Researcher: The target is a bacterial PglD N-terminal domain-containing protein: MPTPYLGTDDAFEQLRESLPSCAALGIGKIGVQTPRLDLLDRLQSLGFRVPVVLAPGAICHEGVQTGDGTVVLDGAVVVIGSRLGRACIVNTNATVDHDCVLGDDVHIAPGATLSGGVEVGDHCMIGTGANLIQMVRICADCMIGAGATVVSDISMPGIYVGTPARRIA

The starting design is a 73-residue minibinder: GSNAWYYAVFDPEKRILTVFVDSGETDVDEESYKIEDLIQKEANEMLKKMSKKATPEQVFAQFLEIVKKYTGQ

This is the structural model for those sequences.
């Protein structure tokens, strides 16, 4: 039985028939699950283009590499040398400074700041106003709490909060 | 909190934007369908006012701003 609205088989199949169509992934939050990446894969397998979306007020330096489905919103800045995976969100006024590497399905929440050379693994959520100092590396499947300050590498999946950030789950 | 979130498909030839709501493996609740309807209505009005030369990326940028308005991101 098709779901009532999310791509019910009828509605979704009708849109497939209008190819070539484009799609954009939402910015809603579902925790650490991978629904954005799963949807991206499904849309692309059906022939949809899912381009990078740059808001008019976003700054993305020339040569930055970005994967499909990634969105960069107003006031966000992505600096030279950075590489972003698929289905990422660089939200309002977030900063991804030089030479950062983001995996797939990473959300940099509003006002968060990644200093230069930061690495963030797949599926991470970097909370509103959080700060990561230069060169720190965050493994996959981490949630960094709002306003947290990460001052050392994080090698264990979990939820990290505070200044300095510490694991709480 | 709500686990519903919204995405869209755009047909550039027909200039039709269709909004969808997803809640994963759970059924979408009535409030989420109401929000989807509001987003769809505002997106339709936005598209009428946009240049006919607007790219899908430009359409999607405006769609995402509408989503933020109704969901708080």
């Amino acid at each position: 039985m098709p779901t009532p609205y999310l791509g019910t088989d009828d509605a979704f199949e009708q849109l497939r028939e209008s190819l070539p169509s484009c799609a954009a992934l939402g910015i809603g939050k579902i925790g650490v699950q991978t629904p954005r990446l799963d949807l991206l894969d499904r849309l692309q397998s059906l022939g949809f283009r899912v381009p990078v979306v740059l808001a008019p007020g976003a700054i993305c330096h020339e040569g930055v590499q970005t994967g499909d489905g990634t969105v960069v919103l107003d006031g966000a800045v992505v600096v030279i040398g950075s590489r972003l995976g698929r289905a990422c969100i660089v939200n309002t006024n977030a900063t991804v400074d030089h030479d950062c590497v983001l995996g797939d399905d990473v959300h940099i929440a509003p006002g968060a700041t990644l200093s230069g050379g930061v690495e963030v693994g797949d599926h991470c959520m970097i909370g509103t106003g959080a700060n990561l100092i230069q060169m720190v590396r965050i493994c996959a499947d981490c949630m960094i709490g709002a306003g947290a300050t990460v001052v050392s590498d994080i090698s264990m999946p979990g939820i990290y909060v505070g200044t300095p950030a510490r694991r709480i789950a | 909190g709500s686990n519903a979130w919204y995405y869209a498909v755009f047909d550039p030839e027909k200039r039709i934007l269709t909004v969808f709501v997803d809640s994963g493996e759970t059924d979408v609740d009535e409030e989420s369908y109401k929000i989807e309807d509001l987003i769809q209505k505002e997106a339709n009005e936005m598209l009428k006012k946009m240049s006919k030369k607007a790219t899908p990326e430009q359409v999607f940028a405006q769609f995402l701003e509408i989503v933020k308005k109704y969901t708080g991101q």

How does it sit?

Modeller: Every structure and binding outcome here comes from computation rather than experiment. The binder's first strand pairs with the target's backbone, its Tyr6, Ala8 and Phe10 hydrogen-bonding to target Gly26, Ala24 and Cys22. Binder Trp5, Tyr7 and Val9 cover largely hydrophobic surface alongside. From the binder's second helix, Phe60 and Leu64 rest around target Val53, while Lys68 hydrogen-bonds to target Asn91 and Thr92.

Researcher: Does the binder mutation P12V bring stronger binding than the start, our baseline?

Modeller: No, predicted binding matches the baseline, which stays. In this loop, proline only grazes target Pro20 and Ser21, and valine adds just a brush with Cys22.

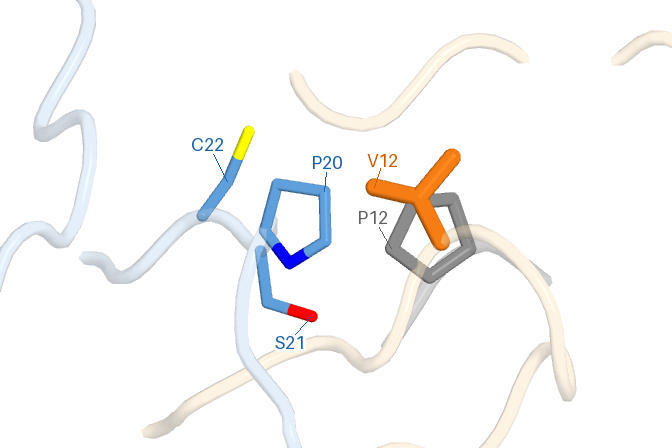
P12V beside target Pro20, Ser21 and Cys22, with the old side chain gray, the new one orange and target residues blue. Here and below, any dashes link polar atoms that lie close in one sampled model; the description keeps to bonds found in a majority of the models.

Researcher: Does E65R compromise recognition of the target?

Modeller: No, predicted recognition improves, and this candidate becomes the baseline. Glu65, on the binder's second helix, sits near the likewise negative target Asp74. Arginine forms a salt bridge with it and leans against target Pro56, so attraction probably replaces repulsion.

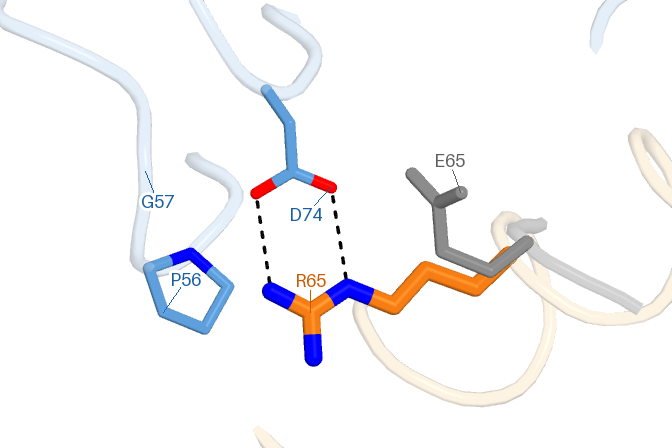
E65R with target Pro56, Gly57 and Asp74.

Researcher: Is binding lost with E25L?

Modeller: No, it's predicted to be preserved. Neither side chain holds a lasting contact with the target from this loop, and the baseline keeps Glu25.

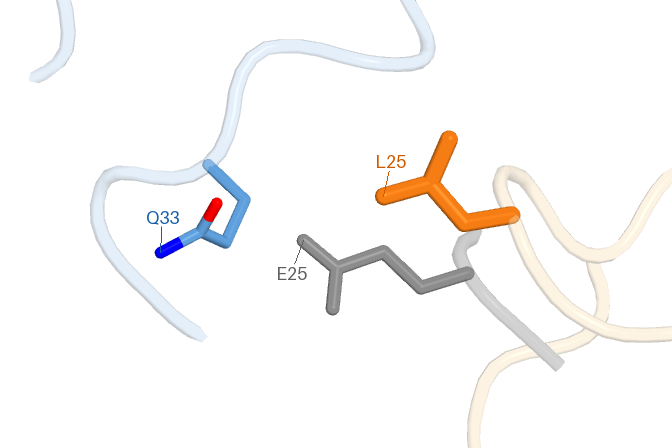
E25L with target Gln33.

Researcher: How would you describe the impact of V9I+R65K on binding?

Modeller: Negative, by prediction, so the pair is dropped. On the first strand, Ile9 keeps target Leu15 and Phe48 and adds Ala23. Binder Lys65, however, hardly reaches target Pro56 or Asp74. The lost salt bridge is a plausible cause, though this candidate cannot separate the mutations.

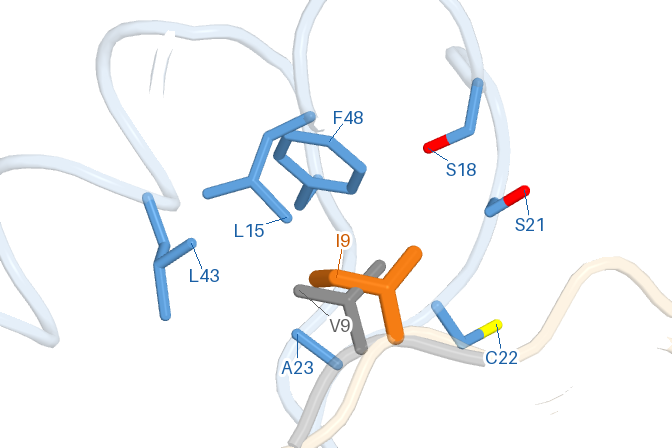
V9I with target Leu15, Ala23 and Phe48.

Researcher: Does V9I alone bind more strongly than the baseline?

Modeller: No, computed binding is level, so valine stays. Both side chains lie against target Leu15 and Phe48. That points to R65K in the previous decline: positive charge may be insufficient without arginine's longer reach and broad hydrogen-bonding tip.

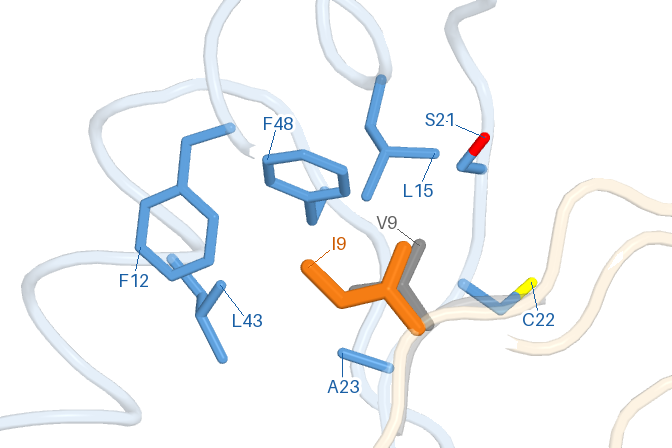
V9I among target Phe12, Leu15 and Phe48.

Researcher: Does V67I compromise recognition?

Modeller: No, modelled recognition is unaffected, and the baseline stands. Either residue meets target Ile27 from the second helix, so the extra carbon finds no new partner.

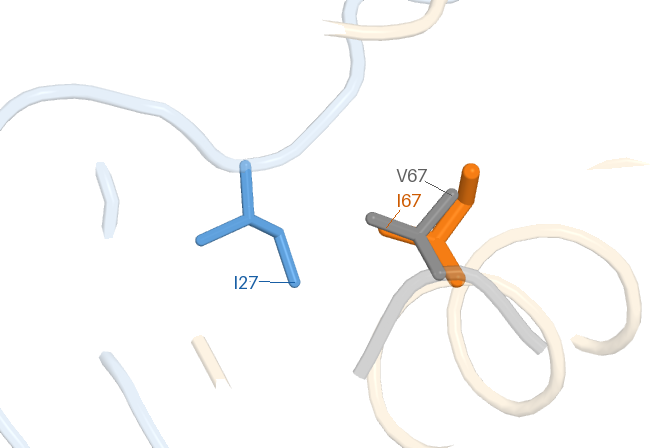
V67I beside target Ile27.

Researcher: Is binding lost with V9I+G24E?

Modeller: No, it's expected to hold steady. Binder Ile9 adds target Phe12, and loop residue Glu24 touches target Gln33, where glycine has no stable contact. These additions bring no evident benefit, and neither mutation is kept.

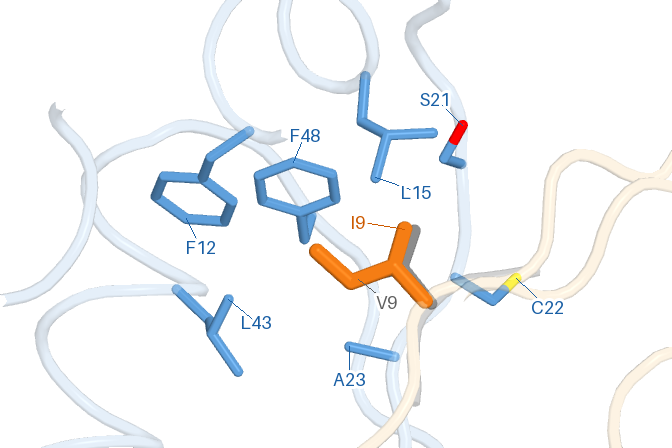
V9I with target Phe12, Leu15 and Phe48.

Researcher: What is the impact of Y7F?

Modeller: Negligible, the prediction suggests, so tyrosine remains. Without its hydroxyl, this first-strand ring keeps target Leu39 and exchanges Leu25 for Leu15 and Leu43, apparently an even trade among leucines.

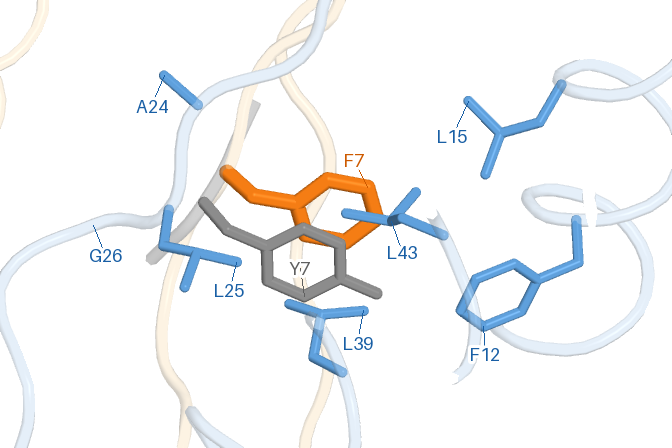
Y7F among target Leu15, Leu25, Leu39 and Leu43.

Researcher: Does W5L+V9I bring stronger binding than the baseline?

Modeller: Yes, stronger binding is predicted, and both mutations carry forward. In the baseline, loop residue Trp5 lies on target Gly28 and Pro35; leucine instead settles against Gly26, Arg36 and Leu39. Binder Ile9 keeps target Phe48 but leaves Leu15. Elsewhere, binder Tyr7 gains target Leu43, and binder Glu57 hydrogen-bonds to the backbone of target Leu54. Since V9I alone is neutral, the smaller leucine is the likelier contributor, perhaps by fitting this surface better.

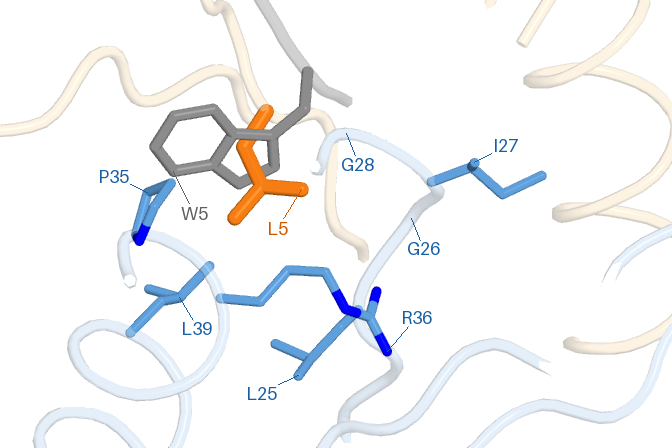
W5L with target Gly26, Gly28, Pro35, Arg36 and Leu39.

Researcher: Does F60R+L64M compromise recognition?

Modeller: Yes, predicted recognition is severely compromised, and the pair is rejected. In the baseline's second helix, Phe60 covers target Cys22, Ala23, Ala24 and Val53, and Leu64 covers target Gly26, Val53, Val71 and Leu73. The candidate cannot be placed reliably, so its contacts are unknown. Burying arginine's charge in that hydrophobic patch could be costly, but methionine may share the blame.

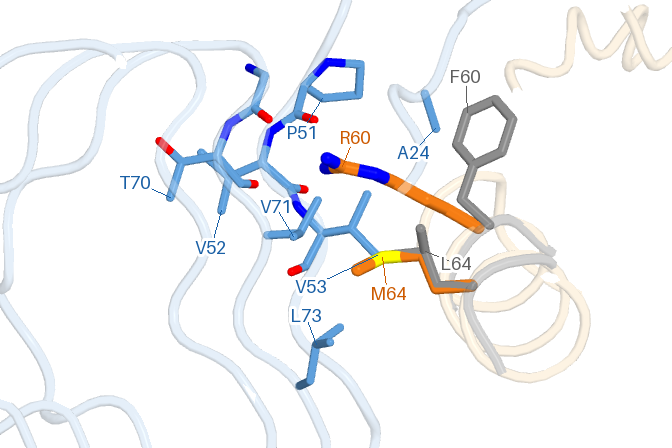
F60R+L64M laid onto the baseline's pose, with target Ala24, Val53, Val71 and Leu73.

Researcher: Is binding lost with A8K?

Modeller: Yes, computed binding declines steeply, so alanine stays. Binder Ala8 sits mid-strand, its backbone bonded to target Ala24. Lysine loses that bond and only skims target Cys22, Ala23 and Ala24. The binder shifts, and its Leu5 leaves target Gly26, Arg36 and Leu39. The strand pairing probably cannot accommodate a long, charged side chain here.

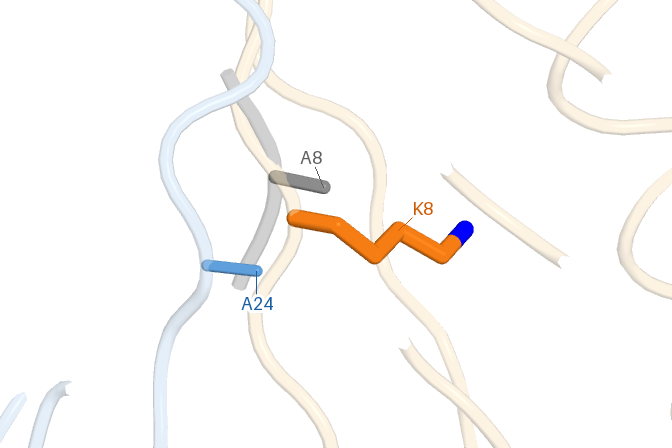
A8K beside target Ala24.

Researcher: How would you describe the impact of L5V?

Modeller: Most likely negligible, as modelled, and leucine is retained. Valine keeps target Arg36 and Leu39 and swaps Gly26 for Pro35. This loop position seems to accept either compact aliphatic residue.

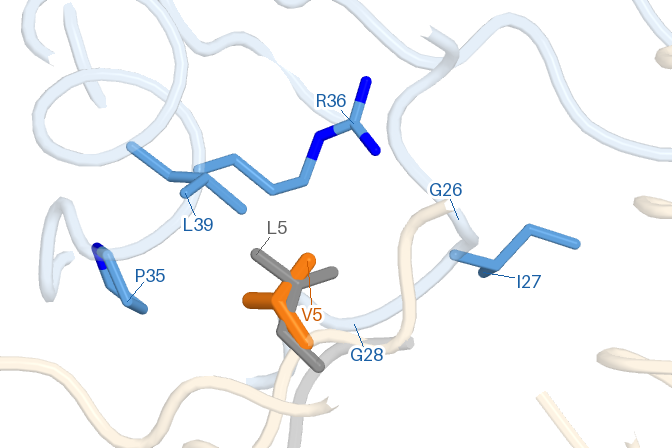
L5V with target Gly26, Pro35, Arg36 and Leu39.

Researcher: Does the reversal I9V strengthen binding?

Modeller: No, predicted binding matches the baseline, which keeps Ile9. Both residues touch target Phe48. With isoleucine dispensable, the gain from W5L+V9I can be assigned to W5L.

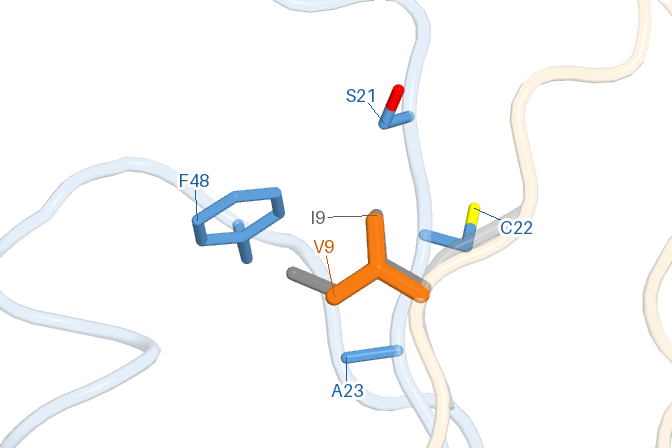
I9V with target Ser21, Cys22, Ala23 and Phe48.

Researcher: Does D11S+P56W compromise recognition?

Modeller: No, recognition is computed to be unaffected, and neither mutation is adopted. Aspartate and serine alike sit at the fringe of target Ser18 and Ser21 from the first strand. On the second helix, tryptophan trades proline's contact with target Cys22 for Pro51, with no apparent net benefit.

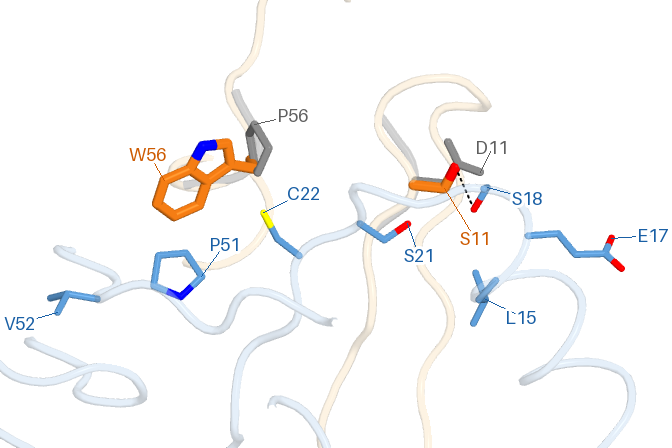
D11S+P56W with target Ser18, Ser21, Cys22 and Pro51.

Researcher: Is binding lost with G24E alone?

Modeller: No, a gain is predicted, and the mutation is kept. Where glycine has no lasting partner, glutamate lies against target Arg42, whose positive charge should suit it. Binder Leu5 and Glu25 also gain target Pro35, and binder Asp22 gains target Leu39. In the neutral V9I+G24E candidate, which still has Trp5, this glutamate meets target Gln33 instead, so its benefit may depend on W5L.

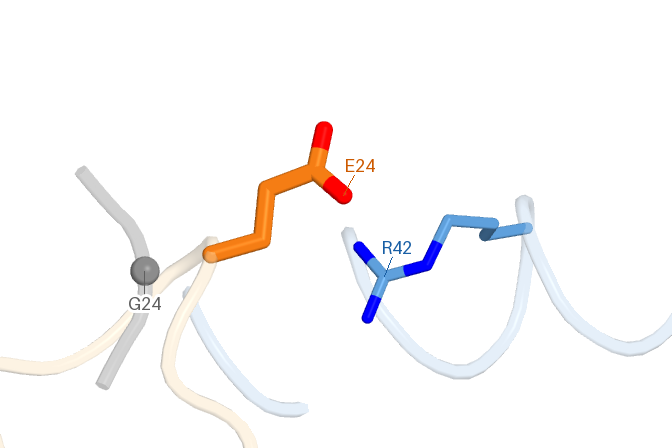
G24E beside target Arg42.

Researcher: Which design is best overall?

Modeller: The one carrying W5L+V9I+G24E+E65R: GSNALYYAIFDPEKRILTVFVDSEETDVDEESYKIEDLIQKEANEMLKKMSKKATPEQVFAQFLRIVKKYTGQ

It is predicted to bind far better than the start, with a confidently modelled interface in which binder Asp22 and Glu25 form salt bridges with target Arg42.

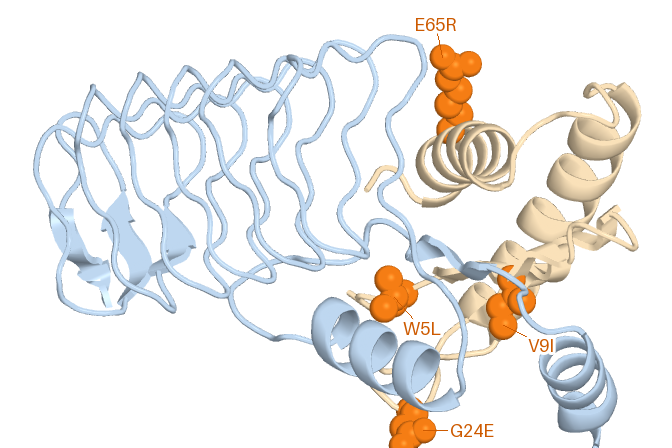
The whole final complex, with the target pale blue, the binder pale orange and side chains that differ from the start as orange spheres.

Researcher: What does this target want from a binder?

Modeller: The predictions favor a strand that pairs with the target's backbone through binder positions 6, 8 and 10, with a small alanine at 8, beside a helix presenting hydrophobic Phe60 and Leu64 and hydrogen-bonding Lys68. Around that core, they favor leucine or valine at binder position 5, arginine at 65 facing target Asp74 and, with Leu5 present, glutamate at 24 in an acidic loop facing target Arg42. Binder position 7 accepts tyrosine or phenylalanine, and 9 and 67 accept valine or isoleucine. The predictions argue against tryptophan at 5, glutamate or probably lysine at 65, and most strongly against lysine at 8 and the combination F60R+L64M.